Q: The target is a four helix bundle protein from Bacteroidota, possibly just one domain of it.

Target sequence: MAKVERFEDLKIYQQAISIAIDIYKMFAEGNVKIDYGTRDQMQRAAMSISNNIAEGFEYDNNADFIRFLKYAKGSAGELRNQLYVLKELKMIDDAYYQNKYDELIQLSRQLAAFSKYLKNRQPNNN

Starting nanobody, numbered sequentially along its chain: QVQLVESGGGLVQPGRSLRLSCAASGYNISNNYAAWYRQAPGKQRELVASISAIGITTYADSVKGRFTISRDNGKNTVYLQMNSLKPEDTAVYYCNVGAGSYWGQGTQVTVSS

Co-folded model of the target and the binder:
């Protein structure tokens, strides 16, 4: 595997950014209308996934990175829950909900797998 | 208002190719999530391919390596290139944007020997 020197090159980061931009555009350019508070919460949860990955990476040690990957996984779960609410309110289609649900589940699994990789990789500093 | 017009379907023999187009008006396709779904008679609508705002694509296992989703921001159009078509690809194909809020009327693809 190629050595990763920047968080922008991590697959988990790229997926998190893709999801976040889709969520922002869902509200800005889609026909989803909901109160400002809920919209704001969802956009923050989506952004927090990538923010935590980036912040954890920049501490440049595995213990901190693992902790922030856990926070990123938590934010992915928060967003998944909020999408369920929108689906139940009939504000997004069941098919779209399922697609984003699957993306977030896959990302959550990748975050967990990456944390396990970092935990097993000692004392290697990249 | 928002209109999605799918085109490019037809009757073709197995192994042939088709390119579907979804032209949008009243909705900006540029750098936005879009997806292609299909529905065969008596079956539920299923995801075929999607493209994220930043261009990350996903595909159903049944079409991986044969179908390609793409977007032309300048034409406000999403495409589905369908190669090596099989009878089981027979369905009405739908373009979907706006978090499921907007669907086209569909274009029929029939693959028959």
């Amino acid at each position: 595997m190629a050595k990763v020197e920047r968080f922008e090159d991590l697959k988990i980061y790229q997926q998190a950014i893709s999801i976040a931009i889709d969520i922002y555009k869902m509200f800005a350019e889609g026909n989803v209308k909901i109160d400002y508070g809920t919209r704001d919460q969802m956009q923050r949860a989506a952004m927090s996934i990538s923010n935590n990955i980036a912040e954890g990476f920049e501490y440049d040690n595995n213990a901190d990175f693992i902790r922030f990957l856990k926070y990123a996984k938590g934010s992915a779960g928060e967003l998944r829950n909020q999408l369920y609410v929108l689906k139940e309110l009939k504000m997004i289609d069941d098919a779209y909900y399922q697609n984003k649900y699957d993306e977030l589940i896959q990302l959550s699994r990748q975050l967990a797998a990456f944390s396990k990789y970092l935990k097993n990789r000692q004392p290697n500093n990249n | 208002q928002v209109q999605l017009v799918e085109s490019g379907g037809g009757l073709v023999q197995p192994g042939r190719s088709l390119r579907l187009s979804c032209a949008a008006s009243g909705y900006n396709i540029s750098n936005n999530y879009a997806a292609w779904y299909r529905q065969a008679p008596g079956k539920q609508r299923e995801l075929v391919a999607s493209i994220s705002a930043i261009g990350i694509t996903t595909y159903a296992d049944s079409v991986k390596g044969r179908f390609t989703i793409s977007r032309d921001n300048g034409k406000n159009t999403v495409y589905l290139q369908m190669n090596s078509l099989k009878p089981e690809d027979t369905a009405v194909y739908y373009c979907n944007v706006g978090a499921g809020s907007y669907w086209g009327q569909g274009t029929q693809v029939t693959v028959s020997s």

A: All structures here are computed, so every effect on binding is a prediction rather than a measurement.

Q: What happens when the nanobody takes p.Ile56Asn in CDR2 and p.Ala99Lys in CDR3?

A: The pair is strongly disfavored by the calculation, so the starting design remains the template, the best so far. Ile56 only grazes the target's Gln14, Gln15 and Ser18, while Ala99 rests against its Met26 and Tyr96. The variant finds no reliable pose. A long, charged lysine may suit that greasy patch poorly, but either edit could be responsible.

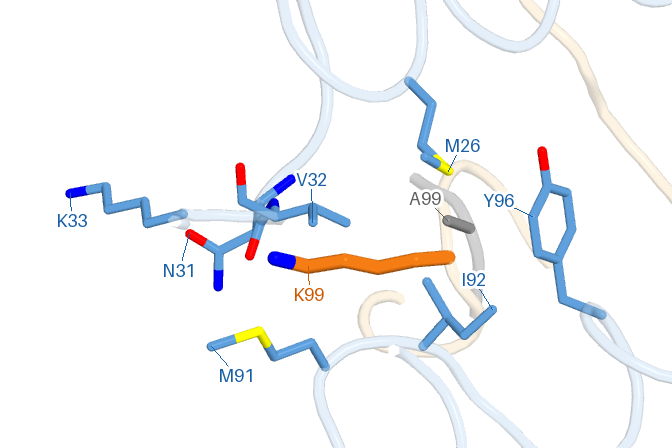
p.Ala99Lys laid onto the earlier pose near target Met26 and Tyr96, with the old side chain gray, the new one orange and target residues blue. Each close-up shows one of several predicted models, with close polar atoms joined by dashes; the text counts only contacts that most of the models share.

Q: How does p.Ser101Gln in CDR3 fare?

A: It is predicted to be beneficial and enters the template. Serine hardly reaches the target's Asn31, whereas glutamine packs against it, so the extra length probably helps.

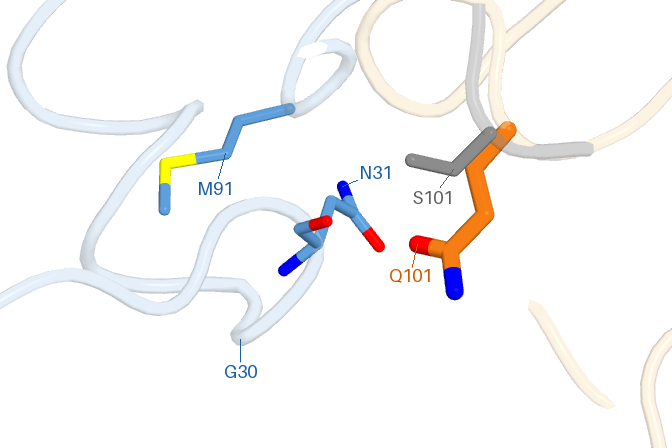
p.Ser101Gln with target Gly30, Asn31 and Met91.

Q: And p.Ser50Asp in CDR2?

A: This variant is far less likely to bind, by the model, and is dropped. Ser50 hydrogen-bonds to the target's Asn99, and with aspartate no dependable pose emerges. The larger side chain may not fit, and its charge may be repelled by the target's nearby Glu103.

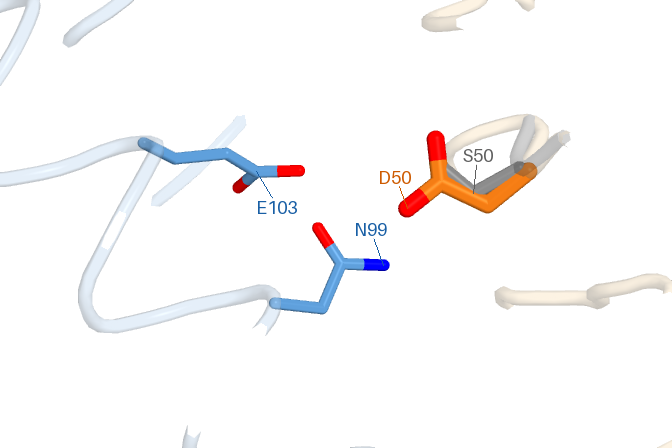
p.Ser50Asp laid onto the earlier pose, with target Asn99 and Glu103.

Q: What about p.Ser52Thr with p.Ile54Leu, both in CDR2?

A: Together they underperform badly in silico, and neither is kept. Ser52 hydrogen-bonds to the target's Ser18, and Ile54 lies against its Ser18 and Ile21. Both edits are conservative, yet the placement becomes uncertain. This suggests a shape-sensitive fit along that helix, though the trial cannot say which edit matters.

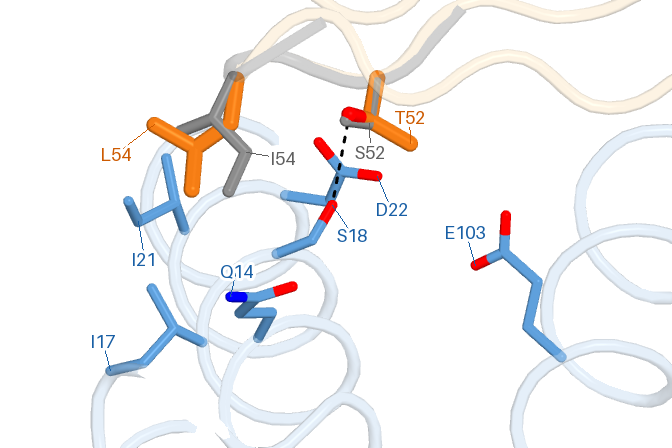
p.Ser52Thr and p.Ile54Leu with target Ile17, Ser18, Ile21 and Asp22.

Q: What does p.Asn31Leu do in CDR1?

A: It is predicted to be deleterious, so the template stands. The binder's Asn31 hydrogen-bonds through its backbone to the target's Lys25. Leucine could in principle do the same, so that contact does not explain why the variant lacks a trustworthy pose.

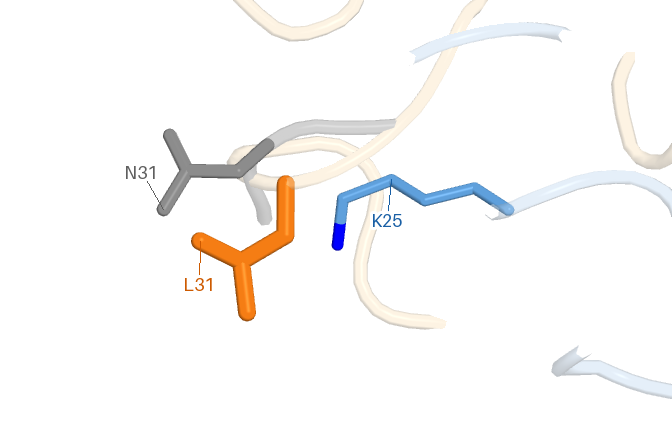
p.Asn31Leu with target Lys25.

Q: How does p.Ala53Pro in CDR2 turn out?

A: The calculation disfavors it heavily, and alanine stays. The backbone of Ala53 hydrogen-bonds to the target's Asp22, while the proline variant has no convincing pose. Proline lacks the amide hydrogen that a carboxylate would accept and also constrains the loop, either of which could account for the loss.

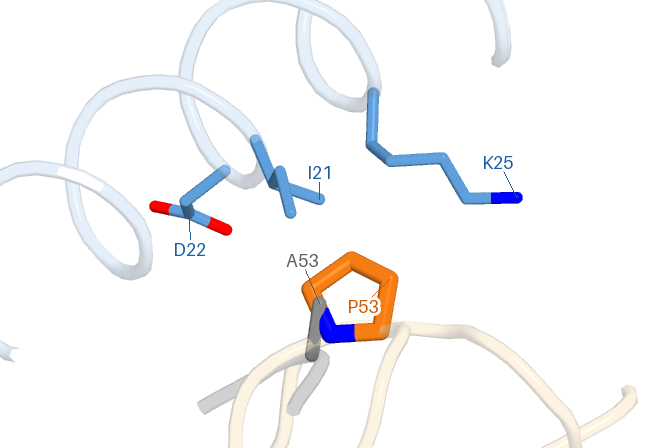
p.Ala53Pro with target Ile21, Asp22 and Lys25.

Q: What comes of p.Ala99Val in CDR3?

A: Binding is much less likely, by the model, and the edit is discarded. Alanine's methyl group sits against the target's Met26 and Tyr96, but valine yields no settled pose. Since valine is also hydrophobic, the likely problem is room for its branched side chain.

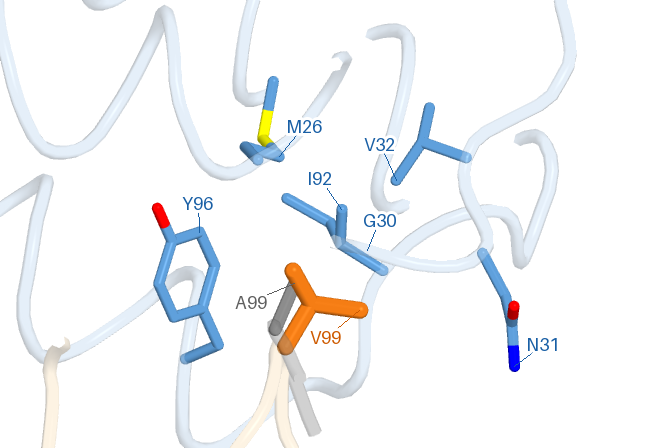
p.Ala99Val with target Met26, Val32, Ile92 and Tyr96.

Q: And p.Tyr102Asn, also in CDR3?

A: It outperforms the template in silico and is carried forward. Tyrosine only brushes the target's Asn31, and asparagine makes no lasting contact. Elsewhere, the binder's Ala99 gains packing on target Ile92. Meanwhile its Tyr33 stops packing on target Asn99, its Tyr37 loses a hydrogen bond to the backbone of target Ala95, and its Gln101 leaves target Asn31. Removing the ring may let CDR3 settle differently, but these mixed changes do not clearly explain the gain.

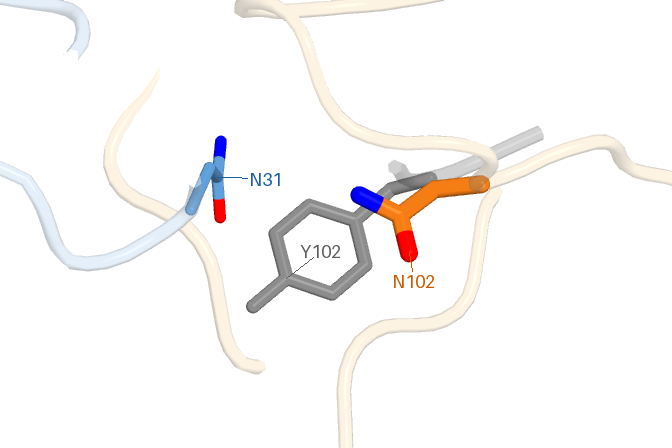
p.Tyr102Asn with target Asn31.

Q: What is the result of p.Ser50Ile in CDR2?

A: It is predicted to be strongly deleterious and is set aside. In this template, Ser50 just skims the target's Glu103. Isoleucine packs against target Tyr96 and Asn99, but with the nanobody in a different pose. Taken with the aspartate result, this suggests that the position needs a small residue.

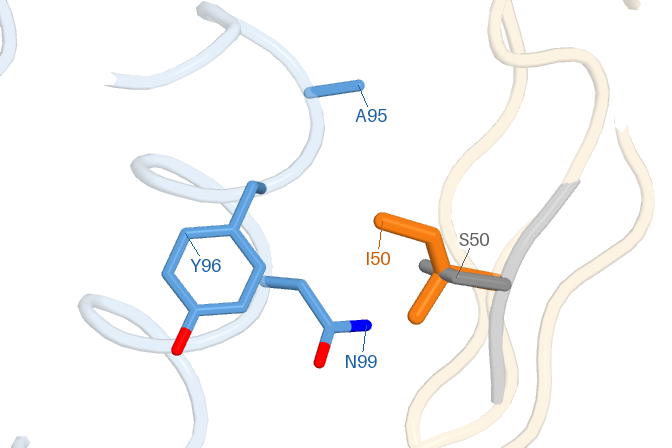
p.Ser50Ile with the old binder laid onto the new pose, beside target Ala95, Tyr96 and Asn99.

Q: How does p.Ser52Tyr in CDR2 compare?

A: It underperforms by a wide margin in silico, so serine stays. Ser52 hydrogen-bonds to the target's Ser18, whereas the tyrosine variant cannot be placed reliably. Tyrosine also has a hydroxyl, but at the end of a large ring that probably cannot fit where serine does.

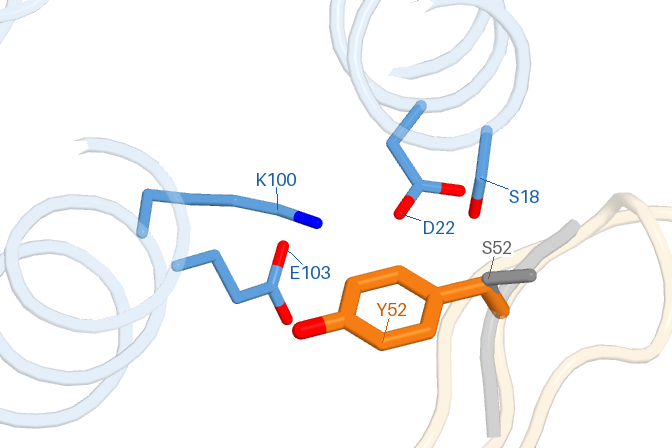
p.Ser52Tyr laid onto the earlier pose, with target Ser18, Asp22, Lys100 and Glu103.

Q: What about p.Ile56Ser in CDR2 with p.Ala99Trp in CDR3?

A: The combination is sharply disfavored by the calculation and is not kept. Ile56 now packs on the target's Ser18. Ala99 nestles among target Met26, Ile92 and Tyr96 and shares a backbone-to-backbone hydrogen bond with target Asp93. The variant has no secure pose. Crowding by tryptophan would agree with the valine result, though shortening residue 56 may contribute.

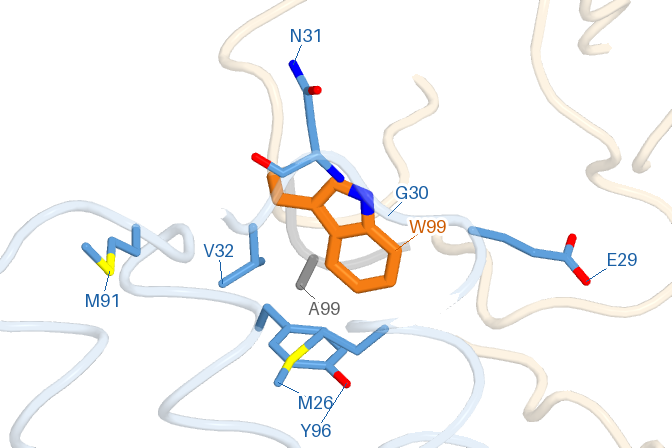
p.Ala99Trp with target Met26, Val32, Met91 and Tyr96.

Q: What does p.Ser52Thr do by itself?

A: It makes the nanobody far less likely to bind, by the model, and the template is unchanged. Threonine retains a hydroxyl that might replace serine's bond to target Ser18, yet no reliable pose results. Apparently even an added methyl is too much. This edit could explain the earlier paired result, leaving p.Ile54Leu unjudged.

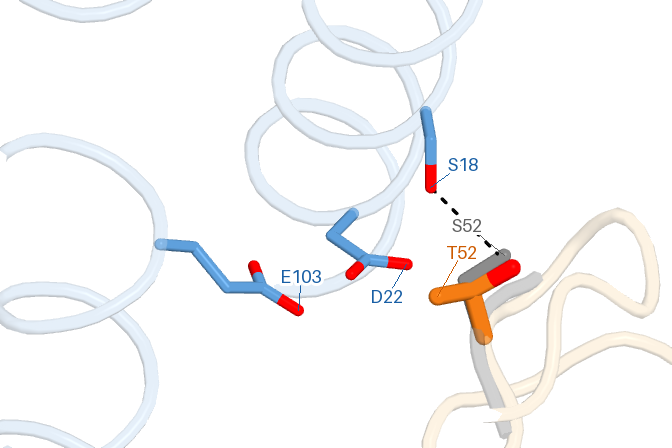
p.Ser52Thr with target Ser18, Asp22 and Glu103.

Q: How do p.Tyr33Ala in CDR1 and p.Ile54Asp in CDR2 fare together?

A: They are predicted to be highly deleterious, and both are dropped. Tyr33 packs against the target's Asp22, Tyr96 and Lys100 and hydrogen-bonds to its Asn99. Ile54 covers target Ile17, Ser18 and Ile21. The variant lacks a credible pose. Alanine removes the ring and aspartate puts charge on a largely hydrophobic patch, so either could be the cause.

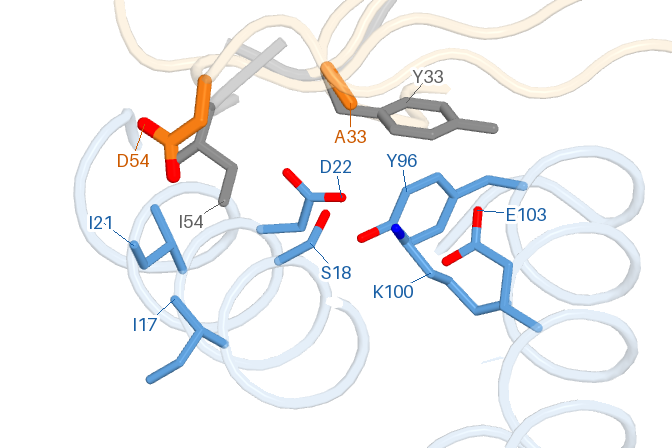
p.Tyr33Ala and p.Ile54Asp laid onto the earlier pose, with target Ile17, Ile21, Asp22, Tyr96 and Lys100.

Q: And p.Ile56Tyr in CDR2 with p.Gln101Ser in CDR3?

A: This pair is favored by the calculation, and both edits join the template. Tyr56 keeps isoleucine's packing on the target's Ser18 and also reaches its Gln15, with packing and a hydrogen bond. Gln101 rests on target Asp93 in the outgoing template, and the restored serine keeps that contact while adding a hydrogen bond. Both hydroxyls plausibly suit these polar partners, but neither edit can be credited alone.

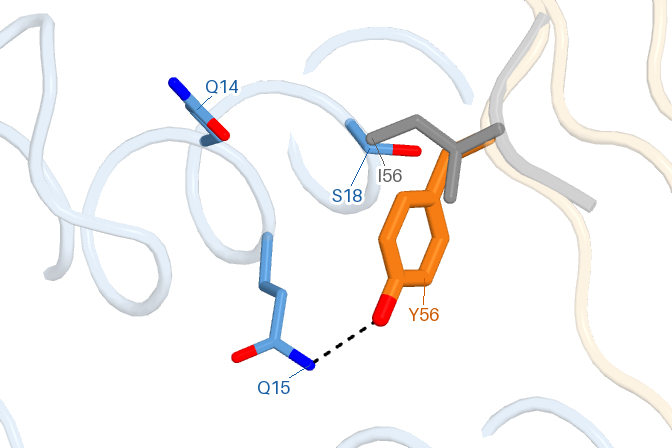
p.Ile56Tyr with target Gln14, Gln15 and Ser18.

Q: What follows from p.Ser52Arg in CDR2 plus p.Gly98Arg in CDR3?

A: The variant greatly underperforms in silico and is discarded. Ser52 bonds to the target's Ser18, and Gly98 lightly touches its Tyr96. With the arginines, the pose is unresolved. Threonine and tyrosine already suggest little room at 52, so this says little about position 98.

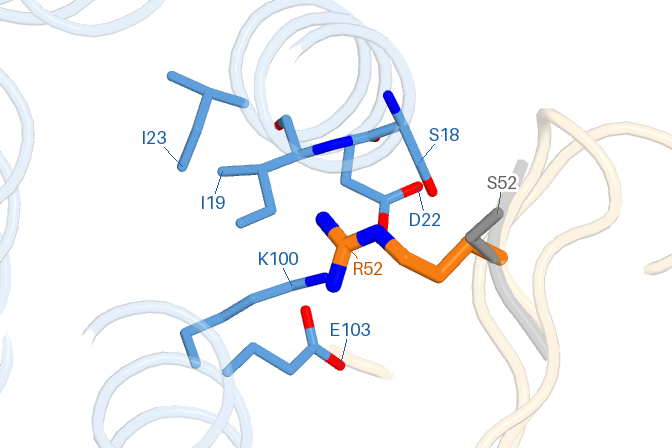
p.Ser52Arg laid onto the earlier pose, with target Ser18, Asp22, Lys100 and Glu103.

Q: What about p.Tyr33Asn in CDR1 with p.Gly100Ala in CDR3?

A: By the model, this design is much less likely to bind, and the template holds. Tyr33 spans the target's Asp22, Tyr96, Asn99 and Lys100, while Gly100 barely meets its Asp93. No dependable pose remains. Asparagine is probably too short to replace the ring, but losing glycine's flexibility could also matter.

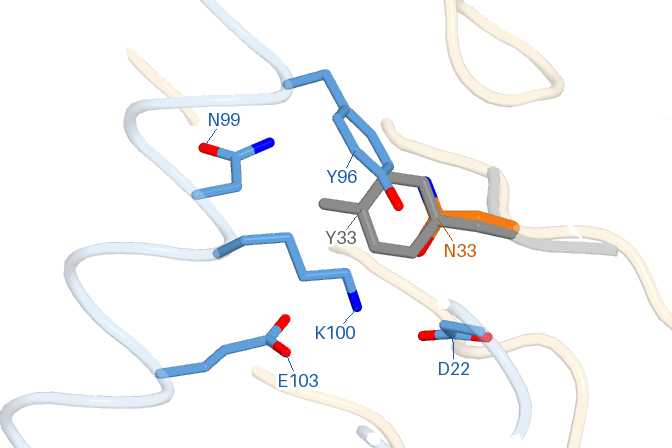
p.Tyr33Asn laid onto the earlier pose, with target Asp22, Tyr96, Asn99 and Lys100.

Q: How does p.Asn32Ser in CDR1 do?

A: It is predicted to be neutral, and the template keeps asparagine. Both residues hydrogen-bond to the target's Glu29, which suggests that either small polar donor serves. The binder's Ile54 loses its packing on target Ile17 at no evident cost.

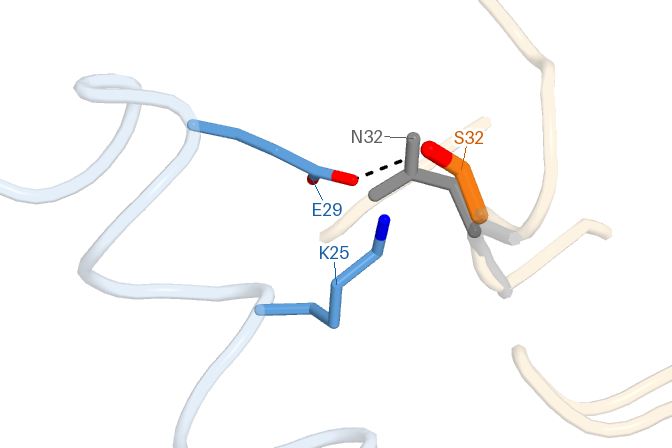
p.Asn32Ser with target Lys25 and Glu29.

Q: And p.Tyr33Trp in CDR1?

A: The calculation strongly disfavors it, so tyrosine stays. Tryptophan still packs on the target's Asp22 and Tyr96 and hydrogen-bonds to its Asn99, but trades packing on Lys100 for packing on Asn99. The binder's Ser50 gains a hydrogen bond to that asparagine, while its Tyr37 loses one. The larger ring may disturb this arrangement, though such modest shifts hardly explain so large a drop.

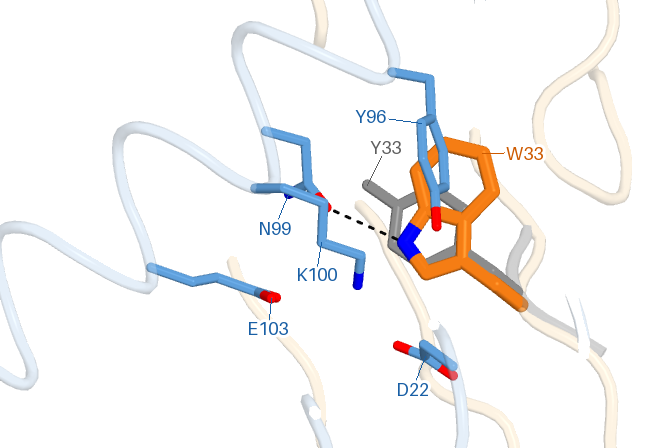
p.Tyr33Trp with target Asp22, Tyr96, Asn99, Lys100 and Glu103.

Q: Which design is best overall?

A: It is the template carrying p.Ile56Tyr and p.Tyr102Asn, with position 101 back at serine. It far outperforms the starting nanobody in silico, though its predicted interface is only moderately confident.

Final sequence: QVQLVESGGGLVQPGRSLRLSCAASGYNISNNYAAWYRQAPGKQRELVASISAIGYTTYADSVKGRFTISRDNGKNTVYLQMNSLKPEDTAVYYCNVGAGSNWGQGTQVTVSS

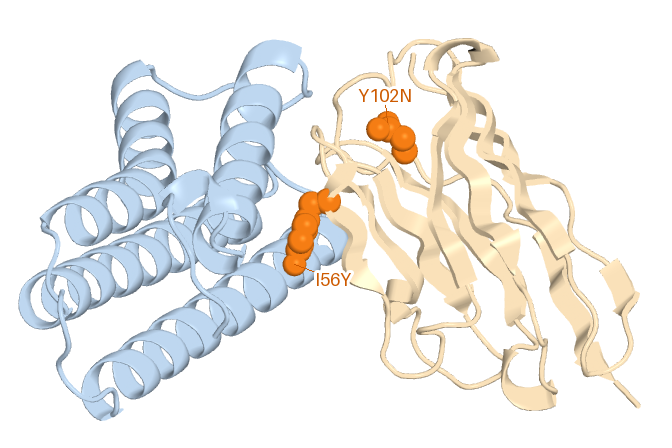
The whole final complex, with the target pale blue, the binder pale orange and side chains that differ from the start as orange spheres.

Q: What does this target want from a binder?

A: The predictions favor tyrosine at binder position 33, spanning target Asp22, Tyr96, Asn99 and Lys100. They favor small residues where the fit appears tight: Ser50, Ser52 bonding to target Ser18, and Ala99 against target Met26, Ile92 and Tyr96. Hydrophobic Ile54 covers target Ile17 and Ile21, while the backbones of binder Asn31 and Ala53 bond to target Lys25 and Asp22, respectively.

Around these, the models favor hydrogen-bonding side chains: asparagine or serine at 32 for target Glu29, and, as a pair, Tyr56 for target Gln15 and Ser101 for target Asp93. Asparagine is preferred to tyrosine at 102, despite making no steady contact. Framework residues Tyr37, Leu47 and Trp103, never varied here, complete the interface against target Asp93, Ala95 and Asn99.

The predictions argue against enlarging binder residues 50, 52 or 99, and against proline at 53, leucine at 31 or tryptophan at 33. Shrinking Tyr33 or putting a charge at 54 also looks risky, although those edits appear only in combinations.